The target is a DUF1318 domain-containing protein from Enterobacterales, and the sequence shown may be just one domain of it. Its binding site is mostly helical, with hydrophobic side chains set among amides, lysines and arginines. All structures and outcomes here are computed, and none has been tested experimentally.

Target: MKAIYAGITAFFLLFSSASWALTLQDAKRQGLVGETLSGYLAPVNESAQAKEFADKINQARLEQYKKVAEQNGLRTEDVAKMAGKKLIDRAPSGEYVKGINGLWLKK

Starting design, a 74-residue minibinder: SILALVEGLKSDEDVKRVKDELIEIIKQTGSSDPATRIIKEMRKFATTEEQKRYVRKVARLVLDYILDEMVDNQ

The binder's fourth helix lies along the target from Met82 to Arg90 and also reaches Gln64 and Tyr65, while its third helix meets the target's Gln71. Each variant is built on the running best and compared with it. Mutated residues are always the binder's, and the partners they touch are the target's.

We begin with Asp33 to Tyr, Thr36 to His, Arg60 to Ala and Met70 to His. Asp33 and Thr36 meet Gln71, Arg60 lies against Met82, and Met70 against Gln64 and Tyr65. The variant ranks far worse. His36 reaches Asn72, but Tyr33 makes no hydrogen bond to Gln71, Ala60 loses Met82 and His70 loses Tyr65, so the damage may be shared.

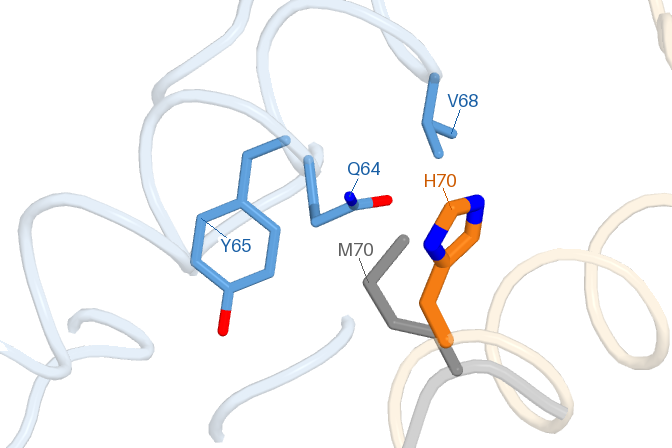
Met70 to His beside target Gln64, Tyr65 and Val68, with the old side chain gray, the new one orange and the target blue. Only one of the repeated predictions is pictured each time, with dashes for its possible hydrogen bonds; only those that persist from model to model count as bonds in the text.

Next come Arg43 to Lys, at a position grazing Asn72, and Leu67 to Trp, at one resting on Met82 and Lys86. The predicted effect is strongly negative, and the binder cannot be placed with confidence. The bulky indole may not fit where leucine does.

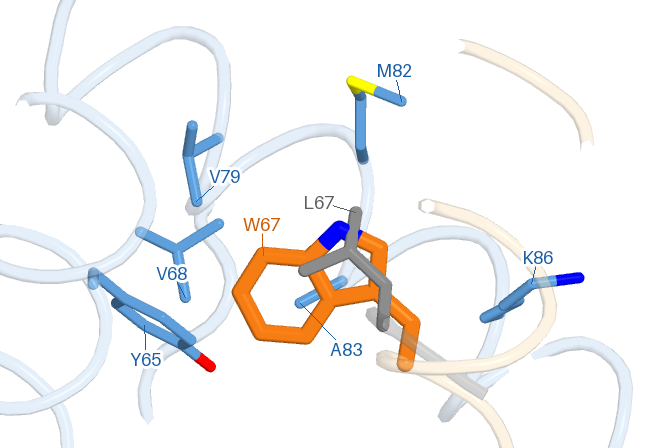
Leu67 to Trp near target Val79, Met82 and Lys86.

Met70 to Glu replaces the side chain covering Gln64 and Tyr65, and Gln74 to Met replaces a loop residue hydrogen-bonded to Arg61. The pair badly underperforms in silico. Glu70 hydrogen-bonds to Gln64, and Met74 touches Arg61, Tyr65 and Leu87. Swapping the polar and nonpolar roles of these positions seems a poor trade.

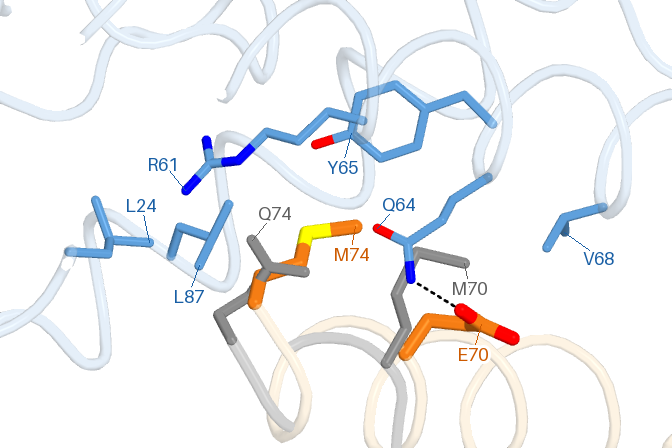
Gln74 to Met and Met70 to Glu near target Arg61, Gln64 and Tyr65.

Leu67 to Glu and Met70 to Gln alter the contacts with Met82 and Lys86 and with Gln64 and Tyr65, respectively. Predicted binding is much weaker, with no reliable pose. Both mutations probably remove useful hydrophobic surface.

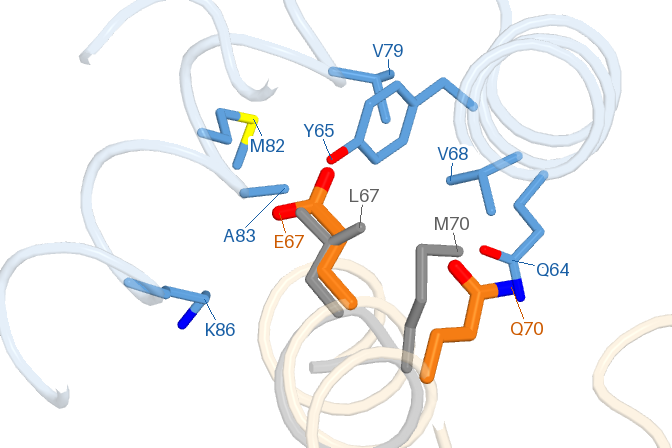
Leu67 to Glu and Met70 to Gln, overlaid on the earlier pose, near target Tyr65 and Met82.

Glu21 to Met, Pro34 to Glu, Lys40 to Arg and Arg56 to Glu all affect residues with no stable target contact. This variant ranks better and becomes the running best, carrying all four forward. Only Arg40 reaches the target, brushing Gln71, so the contacts do little to explain the gain.

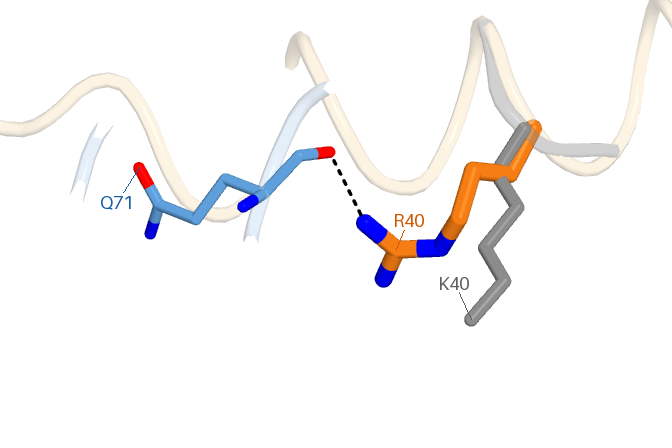
Lys40 to Arg beside target Gln71.

Consider Thr36 to His with Gln74 to His. Thr36 rests on Gln71, and Gln74 now hydrogen-bonds to both Arg61 and Gln64. The predicted effect is negative. His36 forms hydrogen bonds to Gln71 and Asn72, but His74 loses hold of the target, which may outweigh them.

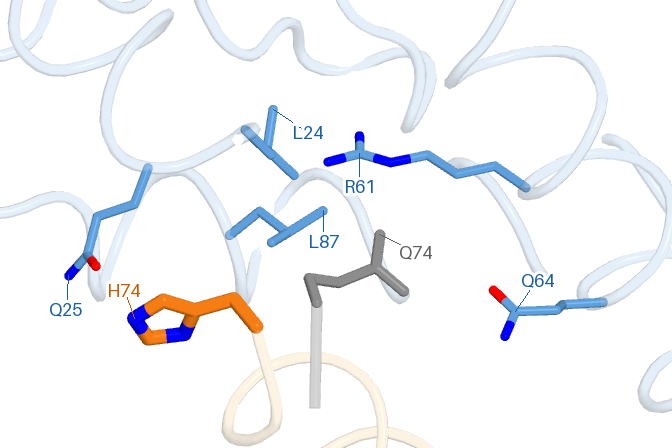
Gln74 to His near target Arg61 and Gln64.

Asp33 to His, Leu63 to Phe, Met70 to Asn and Asp72 to Glu change the partners of Gln71, Met82, the Gln64 and Tyr65 pair, and Arg90, in that order. The set is predicted to destabilize the complex greatly. Phe63 adds Val68, Asn72 and Leu74, but His33 loses Gln71, Asn70 loses Tyr65, and Glu72 gives up the salt bridge to Arg90. Extra packing apparently cannot offset these losses.

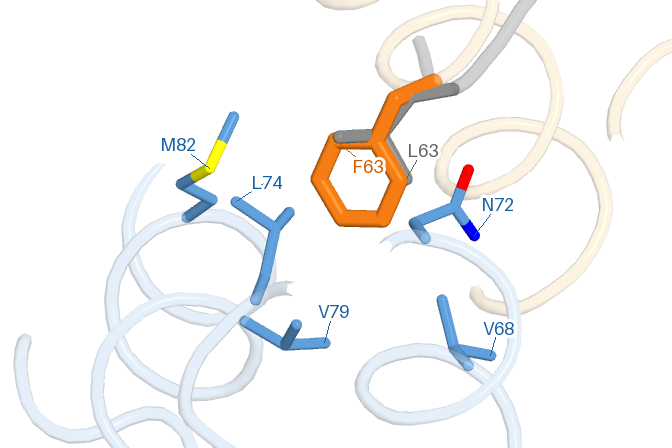
Leu63 to Phe among target Val68, Asn72, Leu74 and Met82.

Arg40 to Asn and Arg43 to Met alter light contacts with Gln71 and Asn72. With them come Asp64 to Ser, at a salt bridge to Lys86, and Leu67 to Phe, over Met82 and Lys86. The ranking is far worse and the pose uncertain. A lost charge pair and a rigid ring at position 67 are both plausible causes.

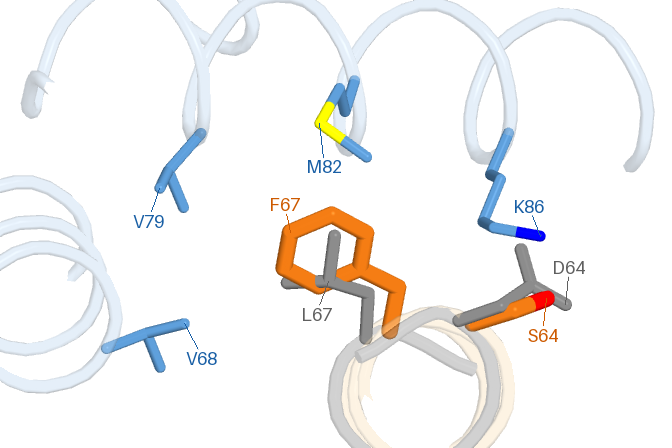
Leu67 to Phe and Asp64 to Ser near target Met82 and Lys86.

The next variant combines Arg40 to His, near Gln71, and Leu63 to Gln, on Met82, with Asp64 to Leu and Asp72 to Leu, at the salt bridges to Lys86 and Arg90. It underperforms severely in silico and finds no dependable pose. Leucine cannot pair with a positive charge, and glutamine likely suits Met82 poorly.

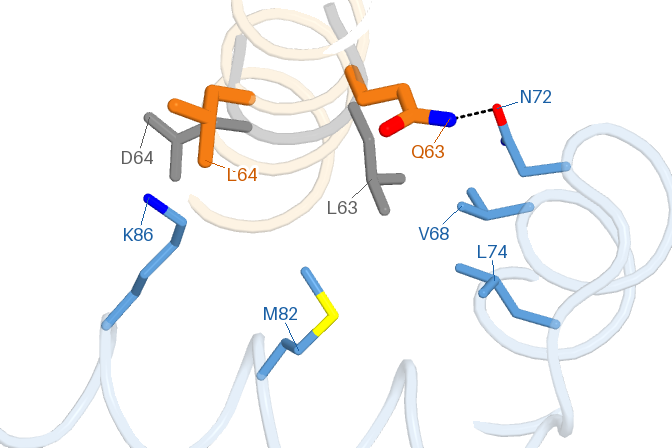
Leu63 to Gln and Asp64 to Leu near target Met82 and Lys86.

Thr36 to Ser and Arg43 to Tyr sit by Gln71 and Asn72. They accompany Leu67 to Glu, over Met82 and Lys86, and Val71 to Asp, against Ala83, Lys86, Leu87 and Arg90. Predicted binding is far weaker, and the placement is unreliable. Despite the basic residues nearby, burying carboxylates here is probably costly.

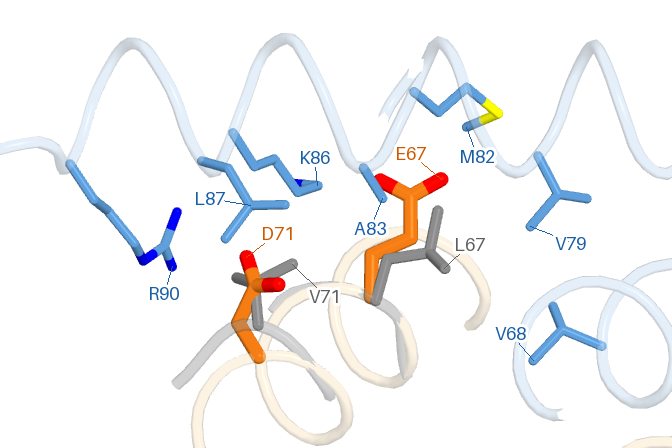
Val71 to Asp and Leu67 to Glu, overlaid on the earlier pose, near target Met82, Lys86 and Leu87.

Arg43 to Lys returns, at the edge of Asn72, now with Leu67 to Met, over Met82 and Lys86. The ranking is essentially unchanged, and the running best stays. Met67 keeps both partners and adds Val79 and Ala83, suggesting that a flexible hydrophobic chain fits. Since Lys43 is tolerated here, tryptophan is the likely culprit in the earlier pairing.

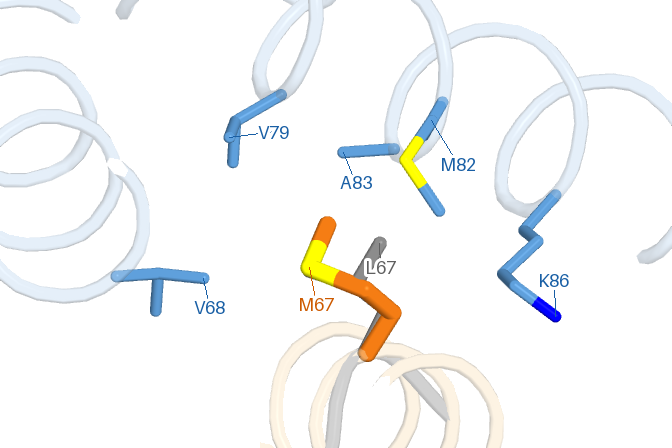
Leu67 to Met among target Val79, Met82, Ala83 and Lys86.

Gln28 to Arg and Glu34 to Pro, neither in steady contact, join Thr36 to Leu and Arg40 to Gln, both at Gln71. The variant ranks worse. Leu36 still lies against Gln71, while Gln40 no longer reaches it. Undoing part of the earlier gain, at positions 34 and 40, may be responsible.

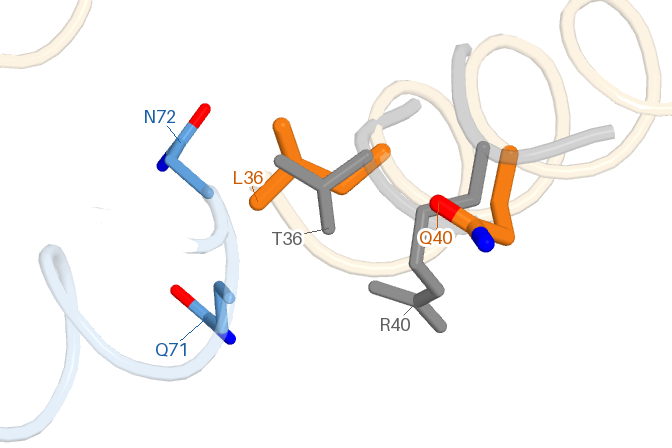
Thr36 to Leu and Arg40 to Gln near target Gln71 and Asn72.

Asp33 to Thr changes the hydrogen-bond partner of Gln71, and Leu63 to Ile changes a neighbor of Met82. The predicted effect is sharply negative. Thr33 only skims Gln71, and Ile63 trades Met82 for Asn72. Even an isomer may present the wrong shape, though the lost hydrogen bond could matter as much.

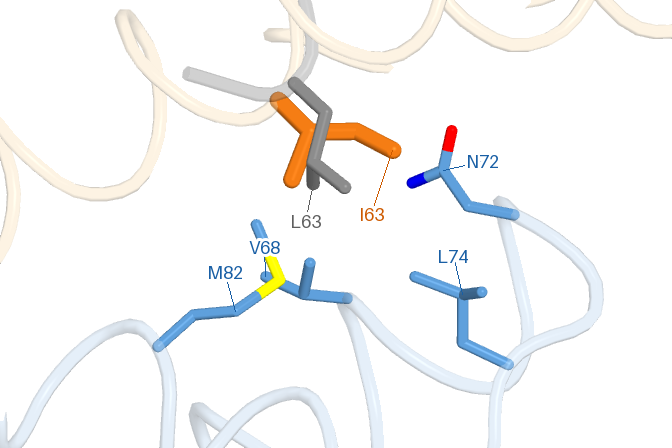
Leu63 to Ile near target Asn72 and Met82.

Now take Leu63 to Phe, on Met82, with Gln74 to Asp, at the hydrogen bonds to Arg61 and Gln64. Together they are predicted to destabilize the complex markedly. Phe63 again spreads onto Val68, Asn72 and Leu74. Asp74 forms a salt bridge with Arg61 but sits near the target's Glu35, where repulsion may cancel the benefit.

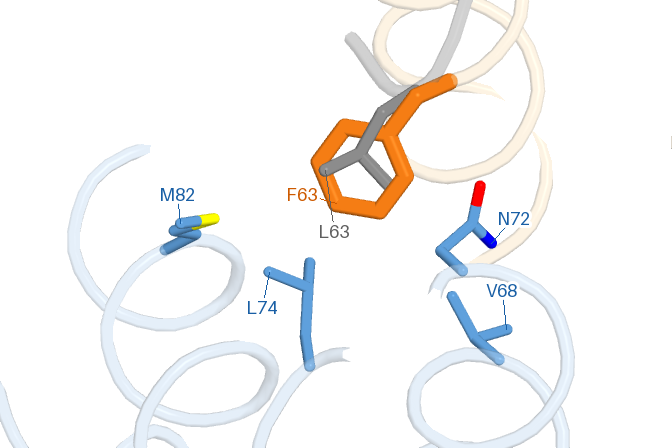
Leu63 to Phe near target Val68, Leu74 and Met82.

Arg43 to Gln and Ile66 to Ala alter glancing contacts with Asn72 and Val68, while Asp64 to Pro and Leu67 to Val affect the Lys86 salt bridge and the packing on Met82 and Lys86. Predicted binding is much weaker, and no clear pose emerges. Proline likely disrupts the fourth helix, and valine may be too short.

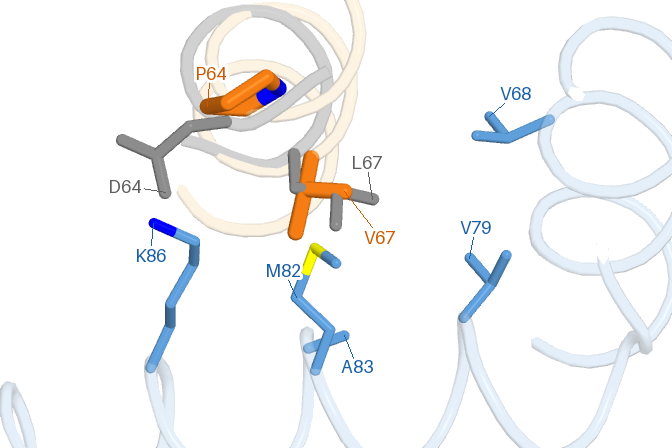
Leu67 to Val and Asp64 to Pro near target Met82 and Lys86.

Thr36 to Leu, on Gln71, is paired with Asp68 to Leu, which replaces a residue salt-bridged to Lys86 and Arg90. The result ranks far worse. Leu68 touches Lys86, Leu87 and Arg90 without balancing any charge, and the binder's Leu67 shifts from Met82 toward Tyr65 and Val68. The salt bridges may help keep this helix in register.

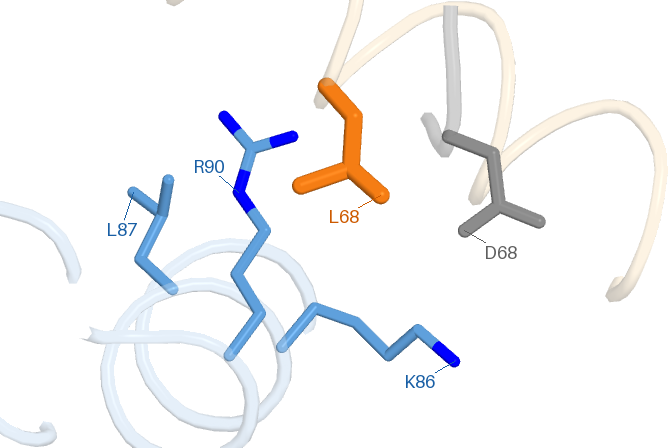
Asp68 to Leu beside target Lys86, Leu87 and Arg90.

Ile66 to Val, Leu67 to Lys, Met70 to Ala and Val71 to Ile span the face that meets Val68, Met82, Tyr65 and Leu87, respectively. This variant heavily underperforms in silico, leaving the pose in doubt. Lysine would bring a positive charge close to Lys86, and alanine probably leaves Tyr65 uncovered.

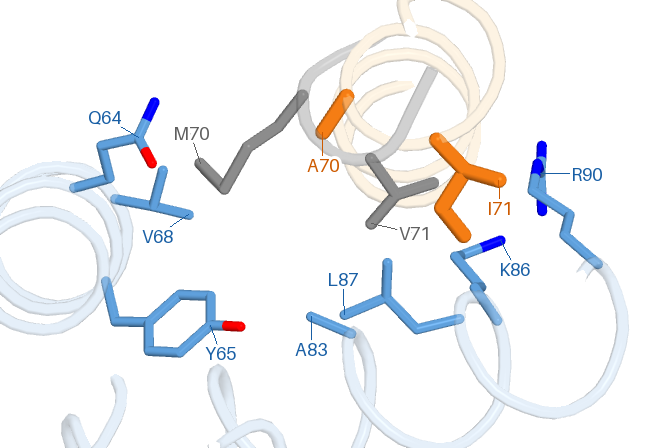
Val71 to Ile and Met70 to Ala, overlaid on the earlier pose, near target Tyr65 and Leu87.

Thr36 to Phe changes the residue resting on Gln71, and Ile66 to Val one that grazes Val68. The pair outperforms the running best in silico, and both mutations are kept. Phe36 covers Gln71 and Asn72, Val66 still grazes Val68, and the binder's Gln74 loses its bond to Gln64. A broad nonpolar ring against the target's amides may explain the gain, though neither mutation is tested alone.

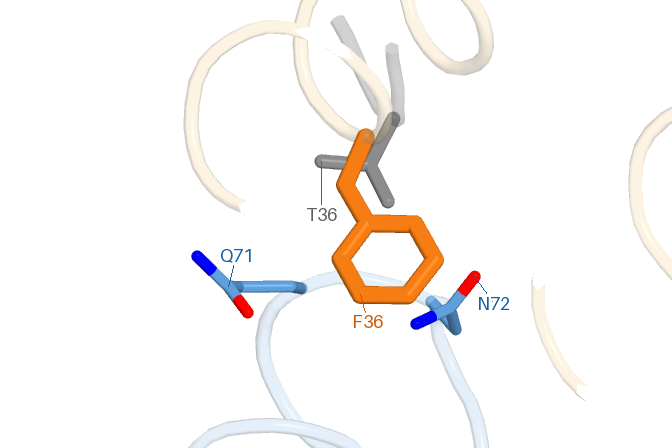
Thr36 to Phe beside target Gln71 and Asn72.

Asp33 to Gln replaces a residue that now pairs with Lys67 as well as hydrogen-bonding to Gln71, and Val66 to Asn alters the light contact with Val68. The predicted effect is large and negative. Asn66 still brushes Val68, but Gln33 makes neither polar interaction, and the binder's Arg40 loses a hydrogen bond to the Gln71 backbone. The carboxylate probably helps anchor the third helix.

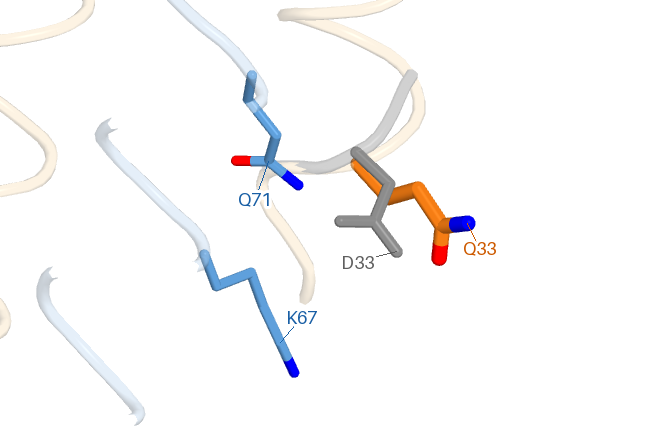
Asp33 to Gln beside target Lys67 and Gln71.

The overall best therefore carries Glu21 to Met, Pro34 to Glu, Thr36 to Phe, Lys40 to Arg, Arg56 to Glu and Ile66 to Val. It ranks far better than the start, with a confidently predicted interface.

Final design: SILALVEGLKSDEDVKRVKDMLIEIIKQTGSSDEAFRIIREMRKFATTEEQKRYVEKVARLVLDYVLDEMVDNQ

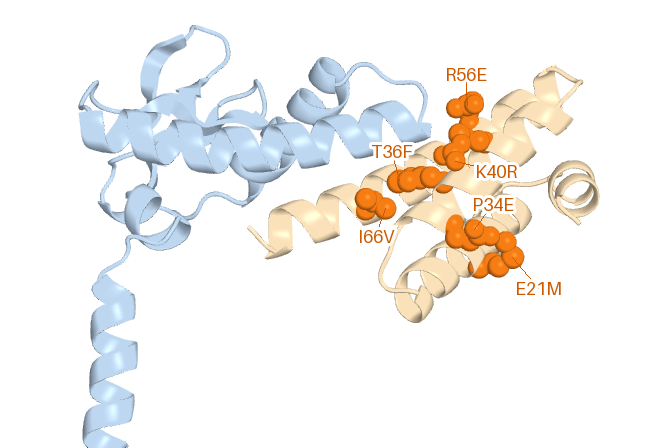
The whole final complex, with the target pale blue, the binder pale orange and side chains that differ from the start as orange spheres.

The predictions favor a hydrophobic stripe on the binder's fourth helix: Leu63 on the target's Met82, leucine or methionine at 67 on Met82 and Lys86, Met70 on Gln64 and Tyr65, and Val71 against Ala83, Lys86, Leu87 and Arg90. Beside it, they favor the binder's Asp68 and Asp72 facing the target's Lys86 and Arg90, with Gln74 bonding to Arg61. On the third helix, they favor Asp33 for the target's Lys67 and Gln71, Phe36 over Gln71 and Asn72, and Arg40 reaching the Gln71 backbone.

Most of these preferences are inferred from combined mutations. With that caution, the predictions argue against charged, polar or aromatic replacements in the stripe, against shortening its side chains, and against giving up the interface aspartates.